The target was the Ser/Thr protein kinase RdoA (MazF antagonist) from Nocardiopsis: MSLRLPKLDPLNGVAGYIRQASLDRPETAFLRARLDELRDDYARLRFALPLGPVHGDAHRKNIVRDCHGDPVVLDLERFSIGPREWDLVVAAVYQRVGWYTSAEYEAFTAAYEWDVRTWSGYETLAAVRELRMTAWLCARTGREPRLLPEARLRIASLKRPETPKHWQPGT

The starting design was a minibinder of 65 residues: MPKRNFELETAADEALFEELLRALDEGRDDAAYVLRLFKLLDRVPPKYADDFVSYLRAFLAEKRQ

Folding the sequences together gives this model.
Amino acid sequence: MSLRLPKLDPLNGVAGYIRQASLDRPETAFLRARLDELRDDYARLRFALPLGPVHGDAHRKNIVRDCHGDPVVLDLERFSIGPREWDLVVAAVYQRVGWYTSAEYEAFTAAYEWDVRTWSGYETLAAVRELRMTAWLCARTGREPRLLPEARLRIASLKRPETPKHWQPGT
Amino acid sequence: MPKRNFELETAADEALFEELLRALDEGRDDAAYVLRLFKLLDRVPPKYADDFVSYLRAFLAEKRQ
């Protein structure tokens, strides 16, 4: 019998990030409503790949730096048992928001021999990742008001998910 | 390094585990590294999955010292 480990929960902590954010009430209400929707949608996902070890945040190119210049990793539990699609969708989202080139992503999917974007749950899982990336940045706006324009740009893109995205990495 | 409290049955299992540890120690985040990491994780036999995950989490926690 395996030891009981925490299941991957990609939305863990997101409510807290929204609470910490220095946003107006309509922005906060939107993010909370989106979180509730995605909790429900995530719970209904049917994963294509077998459950197994997942890293949880392996694609962190252009990671955010703290006030000492050191990289800051998005605070997800690294390594859990869960859907392997989560690790794959991180790469796809990074390409979608402009952090990876299309060529880099296409080489990755060719070598992995599967493109998670062809899976019916892709858009839900990508939205979960994008909400987390947005909420994490929003949580920093109180201490770093200069991030507010990017945070609002990300919120706007969550309202129009089919529109091409050009996000800046958090700095 | 955290103490390992599980046994691996074959040299191939040991090699896989050591490759995973080496990849994490490098700490890269480019696409080639990520592909290698995902392929290694996909190769983890189900009977070791919880033990590997538990150890890798402890390994990363220790690196913060």
């Amino acid at each position: 019998m395996s030891l009981r480990l925490p299941k991957l929960d990609p939305l863990n902590g997101v409510a807290g990030y929204i609470r910490q954010a220095s946003l107006d009430r309509p922005e906060t209400a939107f993010l909370r409503a989106r979180l509730d929707e995605l909790r429900d949608d995530y719970a209904r996902l049917r994963f294509a790949l077998p459950l197994g070890p997942v890293h949880g945040d392996a694609h962190r190119k252009n990671i955010v730096r703290d006030c000492h210049g050191d990289p800051v990793v998005l605070d997800l539990e690294r390594f859990s048992i869960g859907p392997r699609e989560w690790d794959l969708v991180v790469a796809a989202v990074y390409q979608r928001v402009g952090w990876y080139t299309s060529a880099e992503y296409e080489a990755f999917t060719a070598a992995y021999e599967w493109d998670v974007r062809t899976w019916s749950g892709y858009e839900t899982l990508a939205a979960v990742r994008e909400l987390r990336m947005t909420a994490w940045l929003c949580a920093r706006t109180g201490r770093e008001p200069r991030l507010l324009p990017e945070a609002r740009l990300r919120i706007a893109s969550l309202k129009r998910p089919e529109t091409p995205k050009h996000w800046q990495p958090g700095t | 390094m955290p103490k390992r409290n599980f046994e691996l049955e074959t040299a191939a299992d040991e090699a896989l585990f050591e490759e995973l540890l080496r990849a994490l120690d490098e700490g890269r985040d480019d696409a080639a590294y990520v592909l290698r990491l995902f392929k290694l994780l996909d190769r983890v036999p189900p009977k070791y999955a919880d033990d590997f995950v538990s150890y890798l989490r402890a390994f990363l926690a220790e690196k913060r010292q």

The site on the target combined strands, loops and helices. Target strand residues P53, V54, S80 and I81, together with loop residue F79, offered a largely nonpolar surface, with H55, E77 and R78 on the adjoining loops. The target's helices supplied another nonpolar patch, made of L88, F108, A111 and Y112, along with the charged R84 and D87.

The binder met this site mainly with its second and third helices. Helix 2 lay against the target's helical patch and reached target V54 and H55, while helix 3 ran across target P53 and F79. Binder L24 in helix 1 also touched target F79, and binder D29, in the following loop, met target R60 and K61. Each variant below added one mutation to the best design so far and was compared with it. All structures and binding outcomes here were predicted by a computer model, and none was measured.

R57Y, in binder helix 3, came out far behind the starting design in the prediction. The arginine had formed a salt bridge with target E77, rested against target F79 and hydrogen-bonded to that residue's backbone. With tyrosine, the model found no reliable way to place the binder. A rigid aromatic ring may have been unable to fit here while keeping the backbone bond.

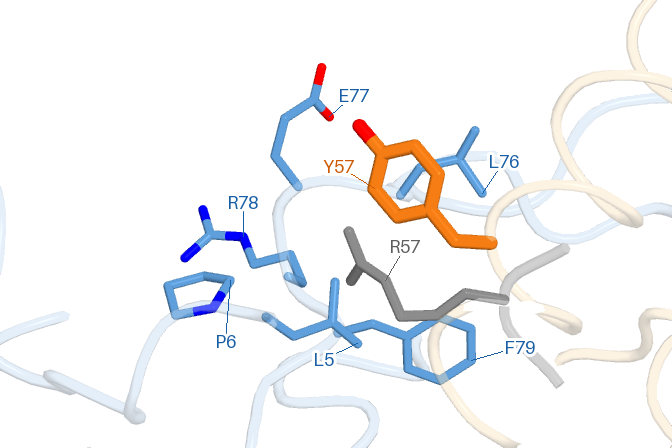
R57Y is shown near target E77, R78 and F79, with the old side chain in gray, the new one in orange and target residues in blue. These views use one predicted model apiece and draw its polar contacts as dashes; the discussion ignores those that don't recur across predictions.

The variant carrying L35F, in binder helix 2, came out behind in the prediction. Leucine had sat against target F108, A111 and Y112. Phenylalanine kept the aromatic partners but exchanged target A111 for L88 and A91, and the binder moved. Binder F38 and L41 gained contacts, while binder L24 left target F79 and binder K39 lost its hydrogen bond to the target A111 backbone. The larger ring apparently fitted only by disturbing the rest of the interface.

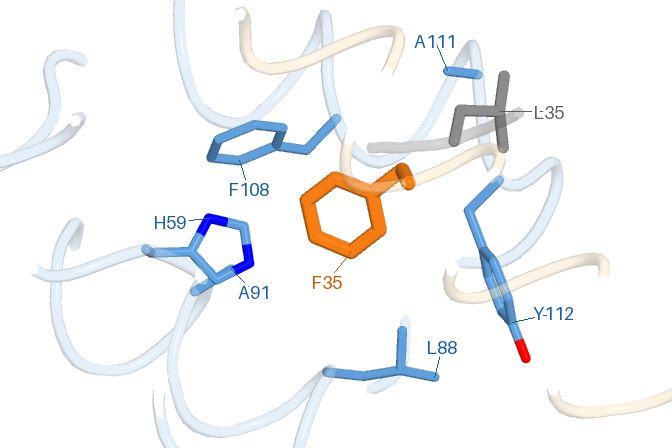
L35F is shown among target L88, A91, F108, A111 and Y112.

With L56Y, in binder helix 3, the design fell far behind in the prediction. Leucine had made a nonpolar contact with target F79, and the tyrosine variant had no dependable bound arrangement. An aromatic residue on the target does not always call for an aromatic partner, and here the ring and its hydroxyl may have needed more room than was available.

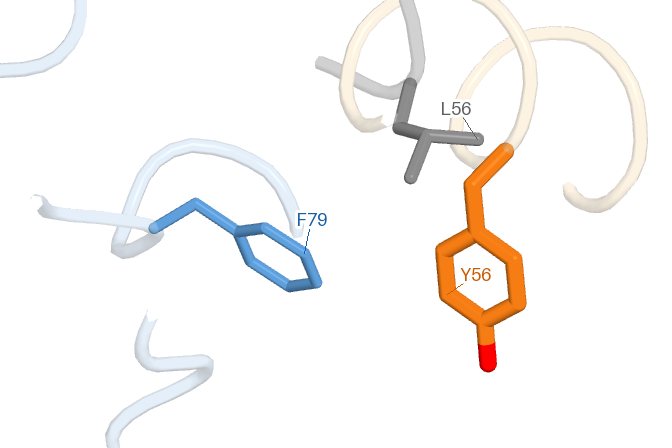
L56Y is shown beside target F79.

The prediction put V53S, also in binder helix 3, far behind. Valine had nestled among target L5, P53, F79, S80 and I81, whereas with serine the model could not settle on a complex. Serine is smaller and polar, so it probably left this largely nonpolar space poorly filled.

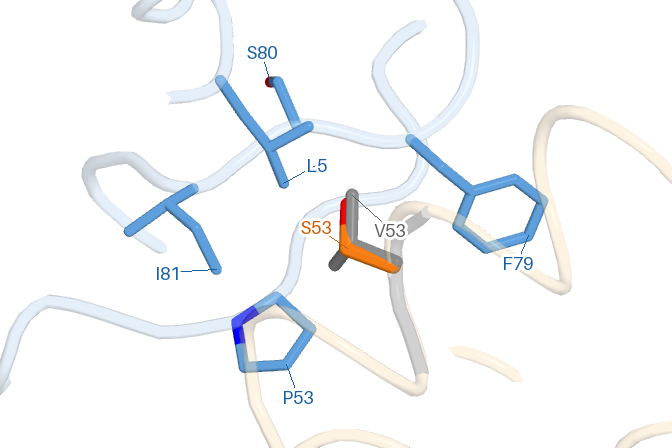
V53S is shown with target L5, P53, F79, S80 and I81, with the variant superimposed on the earlier design's pose.

L41V, in binder helix 2, came out a long way behind in the prediction. Leucine had spanned target V54 and F79, and no trustworthy placement emerged once it was replaced. Valine is also hydrophobic, but it is shorter and branches close to the backbone, which helices tolerate less well. Lost reach was a plausible cause.

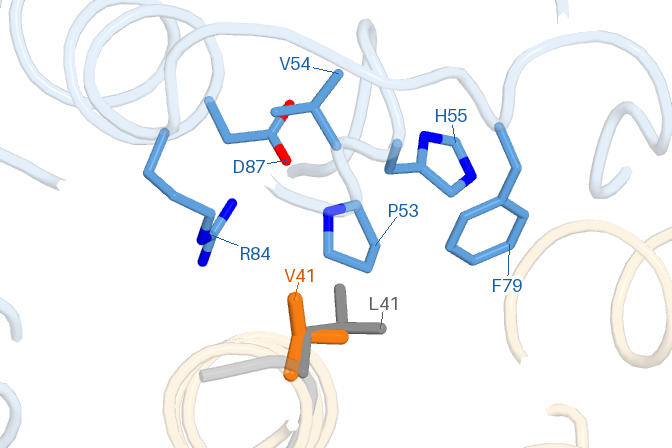
L41V is shown with target P53, V54, H55 and F79.

For D42Y, in binder helix 2, the predicted result was far behind the starting design. Aspartate had formed a salt bridge with target R84 and a hydrogen bond with target Y112, lying close against both. The tyrosine variant could not be positioned with confidence. A bulky, neutral ring was probably a poor substitute for a compact carboxylate that suited both partners.

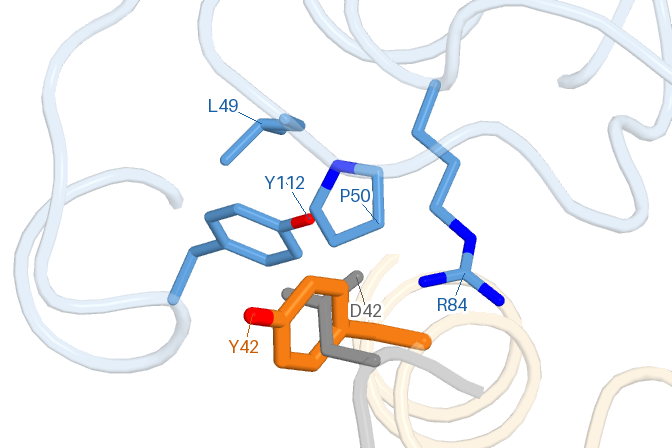
D42Y is shown near target R84 and Y112.

L35K left the design far behind in the prediction. This lysine in binder helix 2 still touched target F108 and A111, but no longer Y112. Binder K39 also lost its hydrogen bond to the target A111 backbone, and binder L41 parted from target V54. Taken with L35F, this suggested that the patch suited a medium-sized nonpolar side chain and tolerated a charge less well than extra bulk.

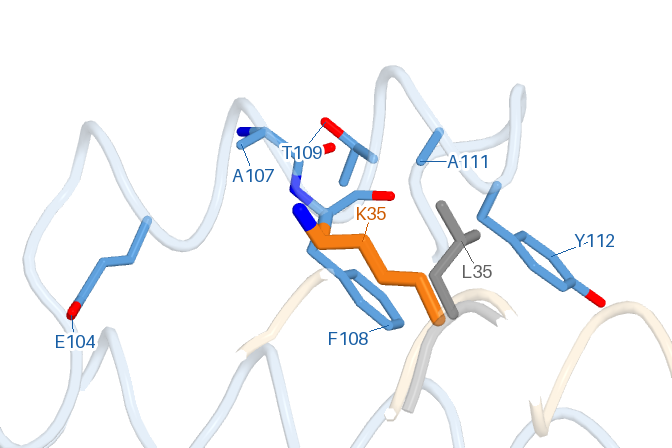
L35K is shown with target E104, F108, A111 and Y112.

R57N, in binder helix 3, came out ahead in the prediction. Asparagine gave up the salt bridge to target E77, but it kept the contact with target F79 and the hydrogen bond to its backbone, and it also lay against target R78. Farther away, binder D29 gained a contact with target H59 and a backbone hydrogen bond to target Y100. The salt bridge thus appeared dispensable, and a short amide may have made the backbone bond at less cost in flexibility than arginine. R57N was carried forward in the best design so far.

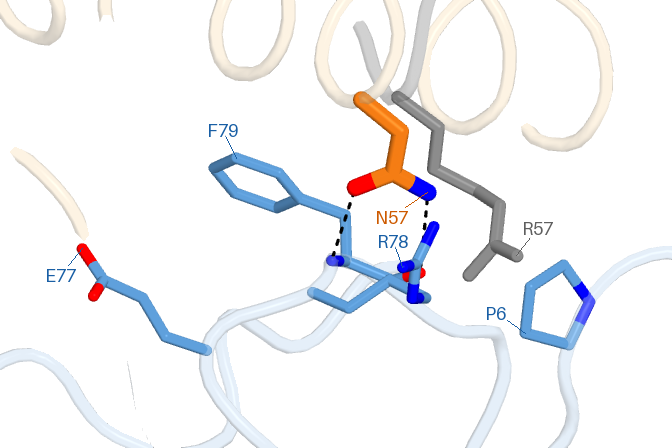
R57N is shown beside target E77, R78 and F79.

Added to that design, L41K in binder helix 2 came out far behind in the prediction. Leucine had touched target V54 and F79, but lysine yielded no credible complex. Lysine has the length that valine lacked, yet it would bring a charge to a nonpolar surface. The two variants together implied a need for both reach and hydrophobicity.

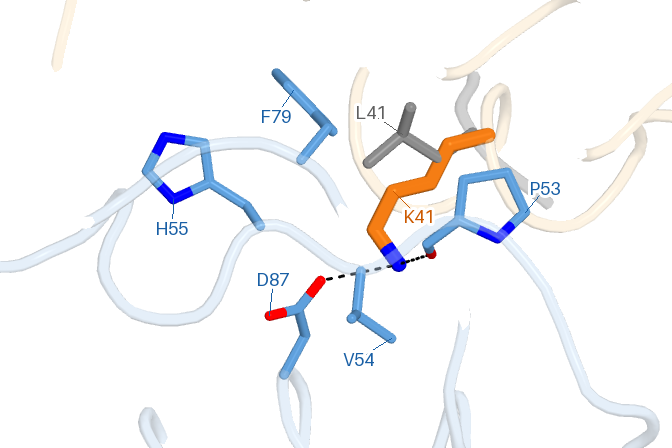
L41K is shown with target P53, V54, H55 and F79.

The prediction placed D30R, in the loop before binder helix 2, far behind the best design so far. Aspartate had only grazed target Y100. Arginine hydrogen-bonded to the backbone of target H59, and the binder changed position. Despite gains at binder F38, L41 and D50, binder L24 lost target F79 and binder D29 lost target H59 and Y100. The new contacts seemed to be worth less than the arrangement they displaced.

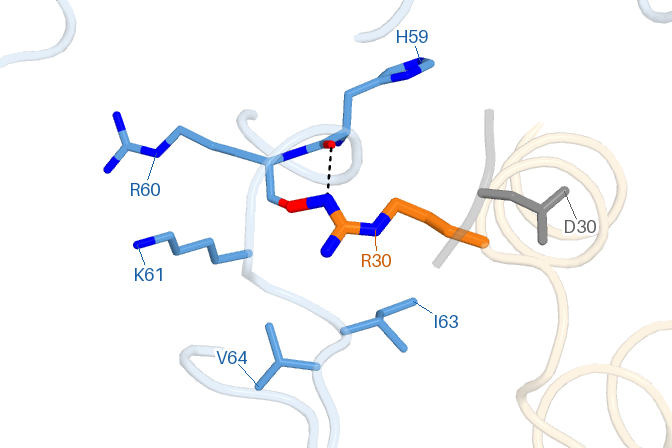
D30R is shown near target H59, R60 and K61, with the old binder overlaid on the new pose.

V53Y, in binder helix 3, ended up far behind in the prediction. In the best design so far, valine fitted against target P53, F79 and S80, and with tyrosine the binder's placement became uncertain. Serine had probably been too small and polar, and tyrosine was probably too large, which pointed to a snug space for a compact nonpolar group.

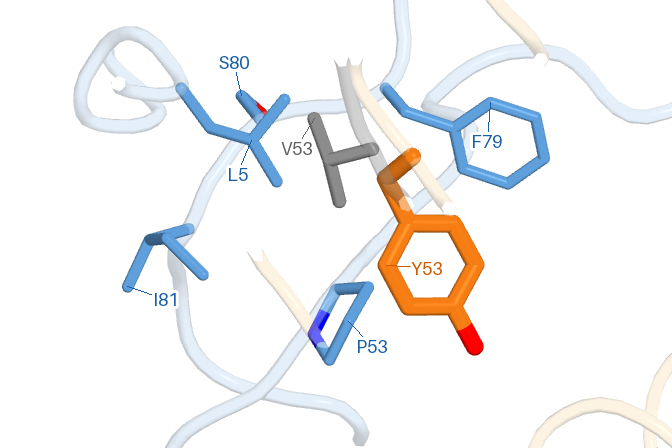
V53Y is shown among target L5, P53, F79, S80 and I81.

A variant with L37K, in binder helix 2, came out far behind in the prediction. Lysine touched target H55 as leucine had, but the binder shifted. Binder F38 and L41 picked up contacts, while binder D29 lost target H59 and Y100, and binder A31 also came away from Y100. Keeping the same neighbor was not enough, perhaps because a charged side chain could not lie against it in the same way.

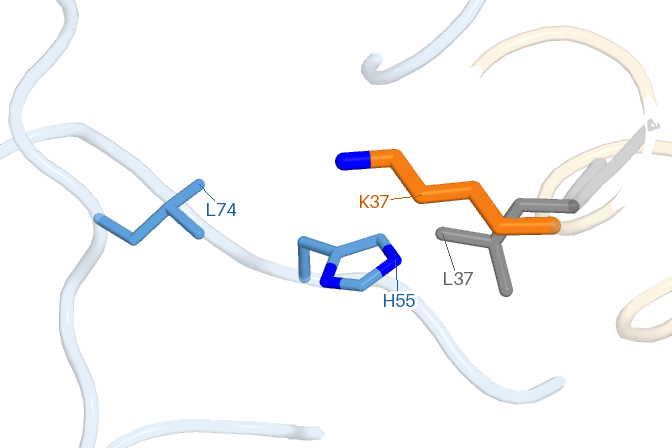
L37K is shown beside target H55 and L74.

E26Q, in binder helix 1, came out behind by a wide margin in the prediction. Neither glutamate nor glutamine had a lasting contact with the target. Even so, binder L24 lost target F79 and binder D29 lost target H59 and Y100, while binder F38 and L41 gained contacts. The mutation removed a negative charge, but the contacts at this position did not explain the result.

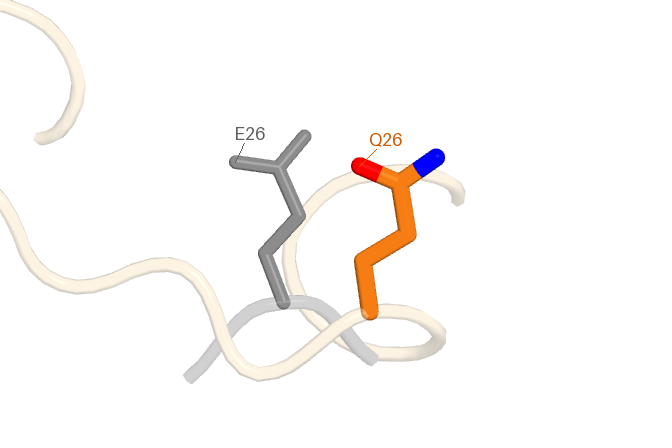
E26Q is shown on the binder, with no target residue near enough to be drawn.

With D30K, in the loop before binder helix 2, the design landed far behind in the prediction. In place of aspartate's faint contact with target Y100, lysine lay against target H59 and I63 and hydrogen-bonded to the target R60 backbone. The binder moved, bringing its Y33 to target V73 and its L37 to target L74, but binder L24 and D29 lost the same partners as with D30R. Again, local gains appeared to come at the expense of the wider fit.

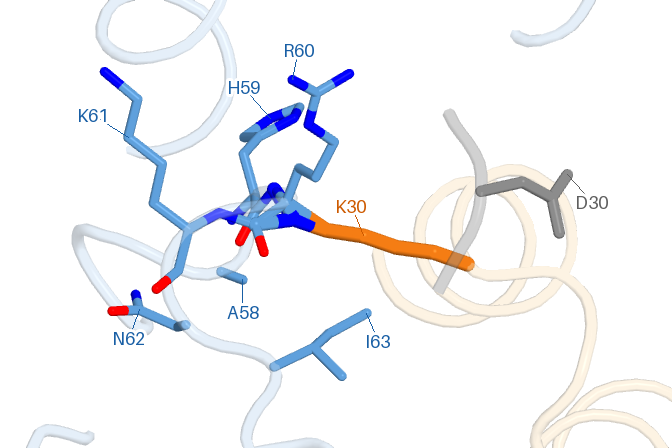
D30K is shown near target H59, R60 and I63, with the old binder overlaid on the new pose.

N57G, in binder helix 3, came out behind the best design so far in the prediction. Glycine only brushed target F79, losing asparagine's hydrogen bond to that backbone and its contact with target R78. This suggested that asparagine contributed something of its own, beyond being smaller than arginine or tyrosine. Glycine's flexibility may also have weakened the helix.

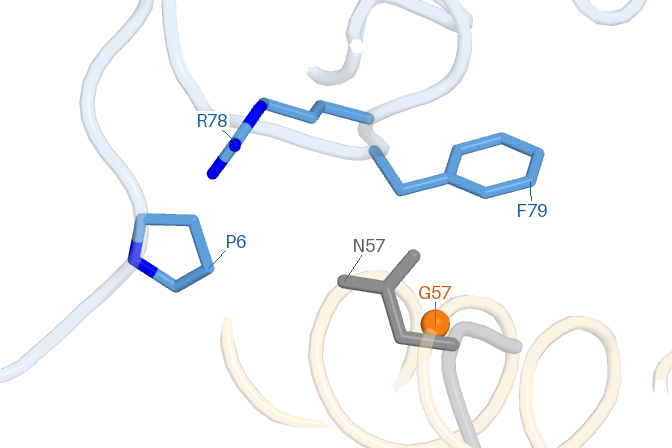
N57G is shown with target P6, R78 and F79.

The prediction put V34M, in binder helix 2, ahead. Valine had been at the edge of contact with target A58, Y100 and F108, whereas methionine rested against target H55. Binder L41 now met target H55 too, binder L60 reached target A58, and binder R64 hydrogen-bonded to the A58 backbone. The longer, flexible nonpolar side chain probably filled space that valine could not reach and helped both helices settle. V34M joined R57N in the best design so far.

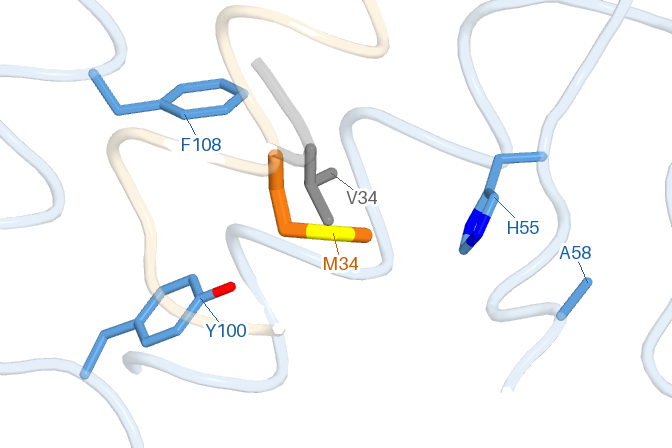
V34M is shown among target H55, A58, Y100 and F108.

On that background, L56R in binder helix 3 came out far behind in the prediction. Arginine kept leucine's contact with target F79 and added a salt bridge to target D75 and a hydrogen bond to the target E77 backbone. However, the binder was displaced. Although helix 2 gained contacts, binder L24 left target F79, and binder D29 and A31 left target Y100. As with L56Y, a larger and more polar side chain seemed incompatible with the fit that leucine allowed.

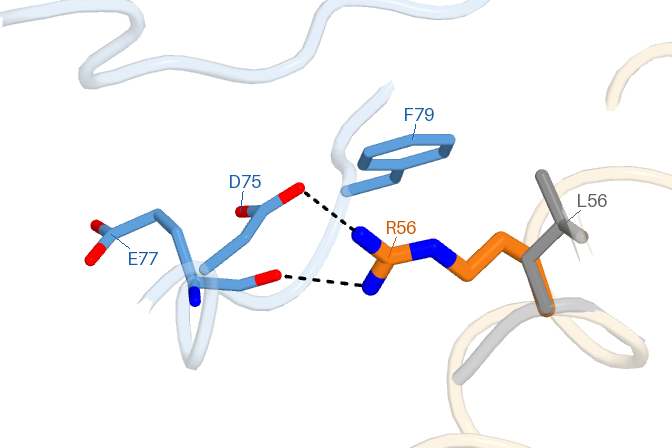
L56R is shown with target D75, E77 and F79, with the old binder superimposed on the new pose.

D30V, in the loop before binder helix 2, fell far behind in the prediction. Valine traded aspartate's marginal contact with target Y100 for one with target I63. The binder shifted so that its Y33 and M34 also met I63, while its L24 lost target F79 and its D29 and A31 lost target Y100. Because valine is neutral, added positive charge could not explain all the results at this position. More likely, aspartate itself helped to shape or orient the loop.

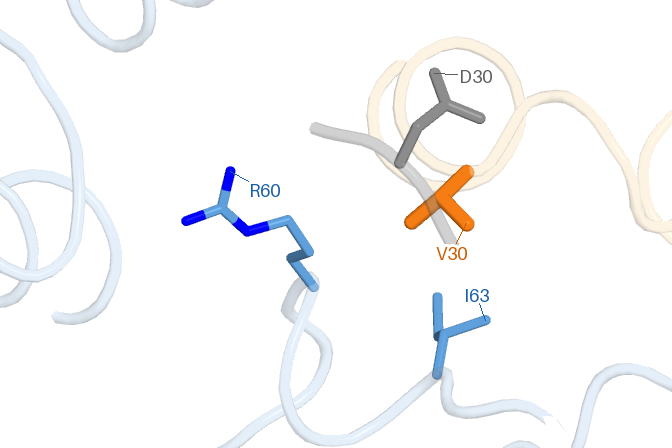
D30V is shown near target R60 and I63, with the old binder overlaid on the new pose.

L60V, in binder helix 3, came out about level in the prediction. Leucine had lain against target A58 and F79, while valine only skimmed these and target H59. Binder R64 gained a contact with target K61. That gain may have offset the loss, or close packing here may have mattered little. The mutation was not carried forward.

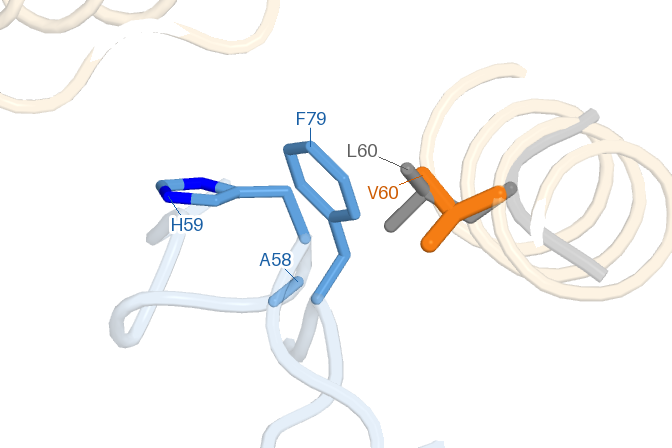
L60V is shown beside target A58, H59 and F79.

The best design overall combined V34M and R57N. It came out far ahead of the starting design in the prediction, and its interface was modelled with confidence.

Its sequence was: MPKRNFELETAADEALFEELLRALDEGRDDAAYMLRLFKLLDRVPPKYADDFVSYLNAFLAEKRQ

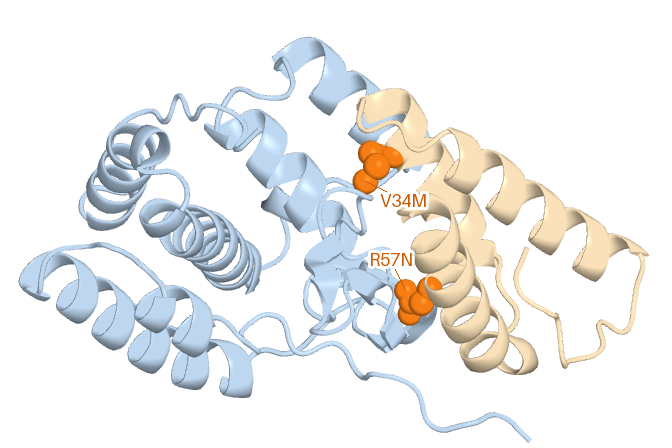
The whole final complex is shown with the target in pale blue, the binder in pale orange and the side chains of binder M34 and N57 as orange spheres.

For this target, the predictions favored a closely fitted nonpolar face on binder helices 2 and 3. Around target P53, V54 and F79, that meant leucine at binder positions 41 and 56 and a compact valine at 53. Leucine at binder position 35 suited target F108, A111 and Y112, while methionine at binder position 34 and leucine at 37 covered target H55. Binder F38 and K39 also lay in the interface, though neither was varied. Binder position 60 was more forgiving and accepted either leucine or valine.

Among polar groups, the predictions favored short side chains with well-placed partners: aspartate at binder position 42 for target R84 and Y112, and asparagine at binder position 57 for the backbone of target F79. They also favored keeping binder E26 and D30, even though these had little or no direct contact with the target.

The predictions disfavored aromatic rings at binder positions 35, 42, 53, 56 and 57, positive charges at 35, 37, 41 and 56, and side chains as small as valine at 41, serine at 53 or glycine at 57. New salt bridges and hydrogen bonds brought no net predicted benefit when they came with a shift that pulled binder L24 off target F79 or binder D29 away from target Y100.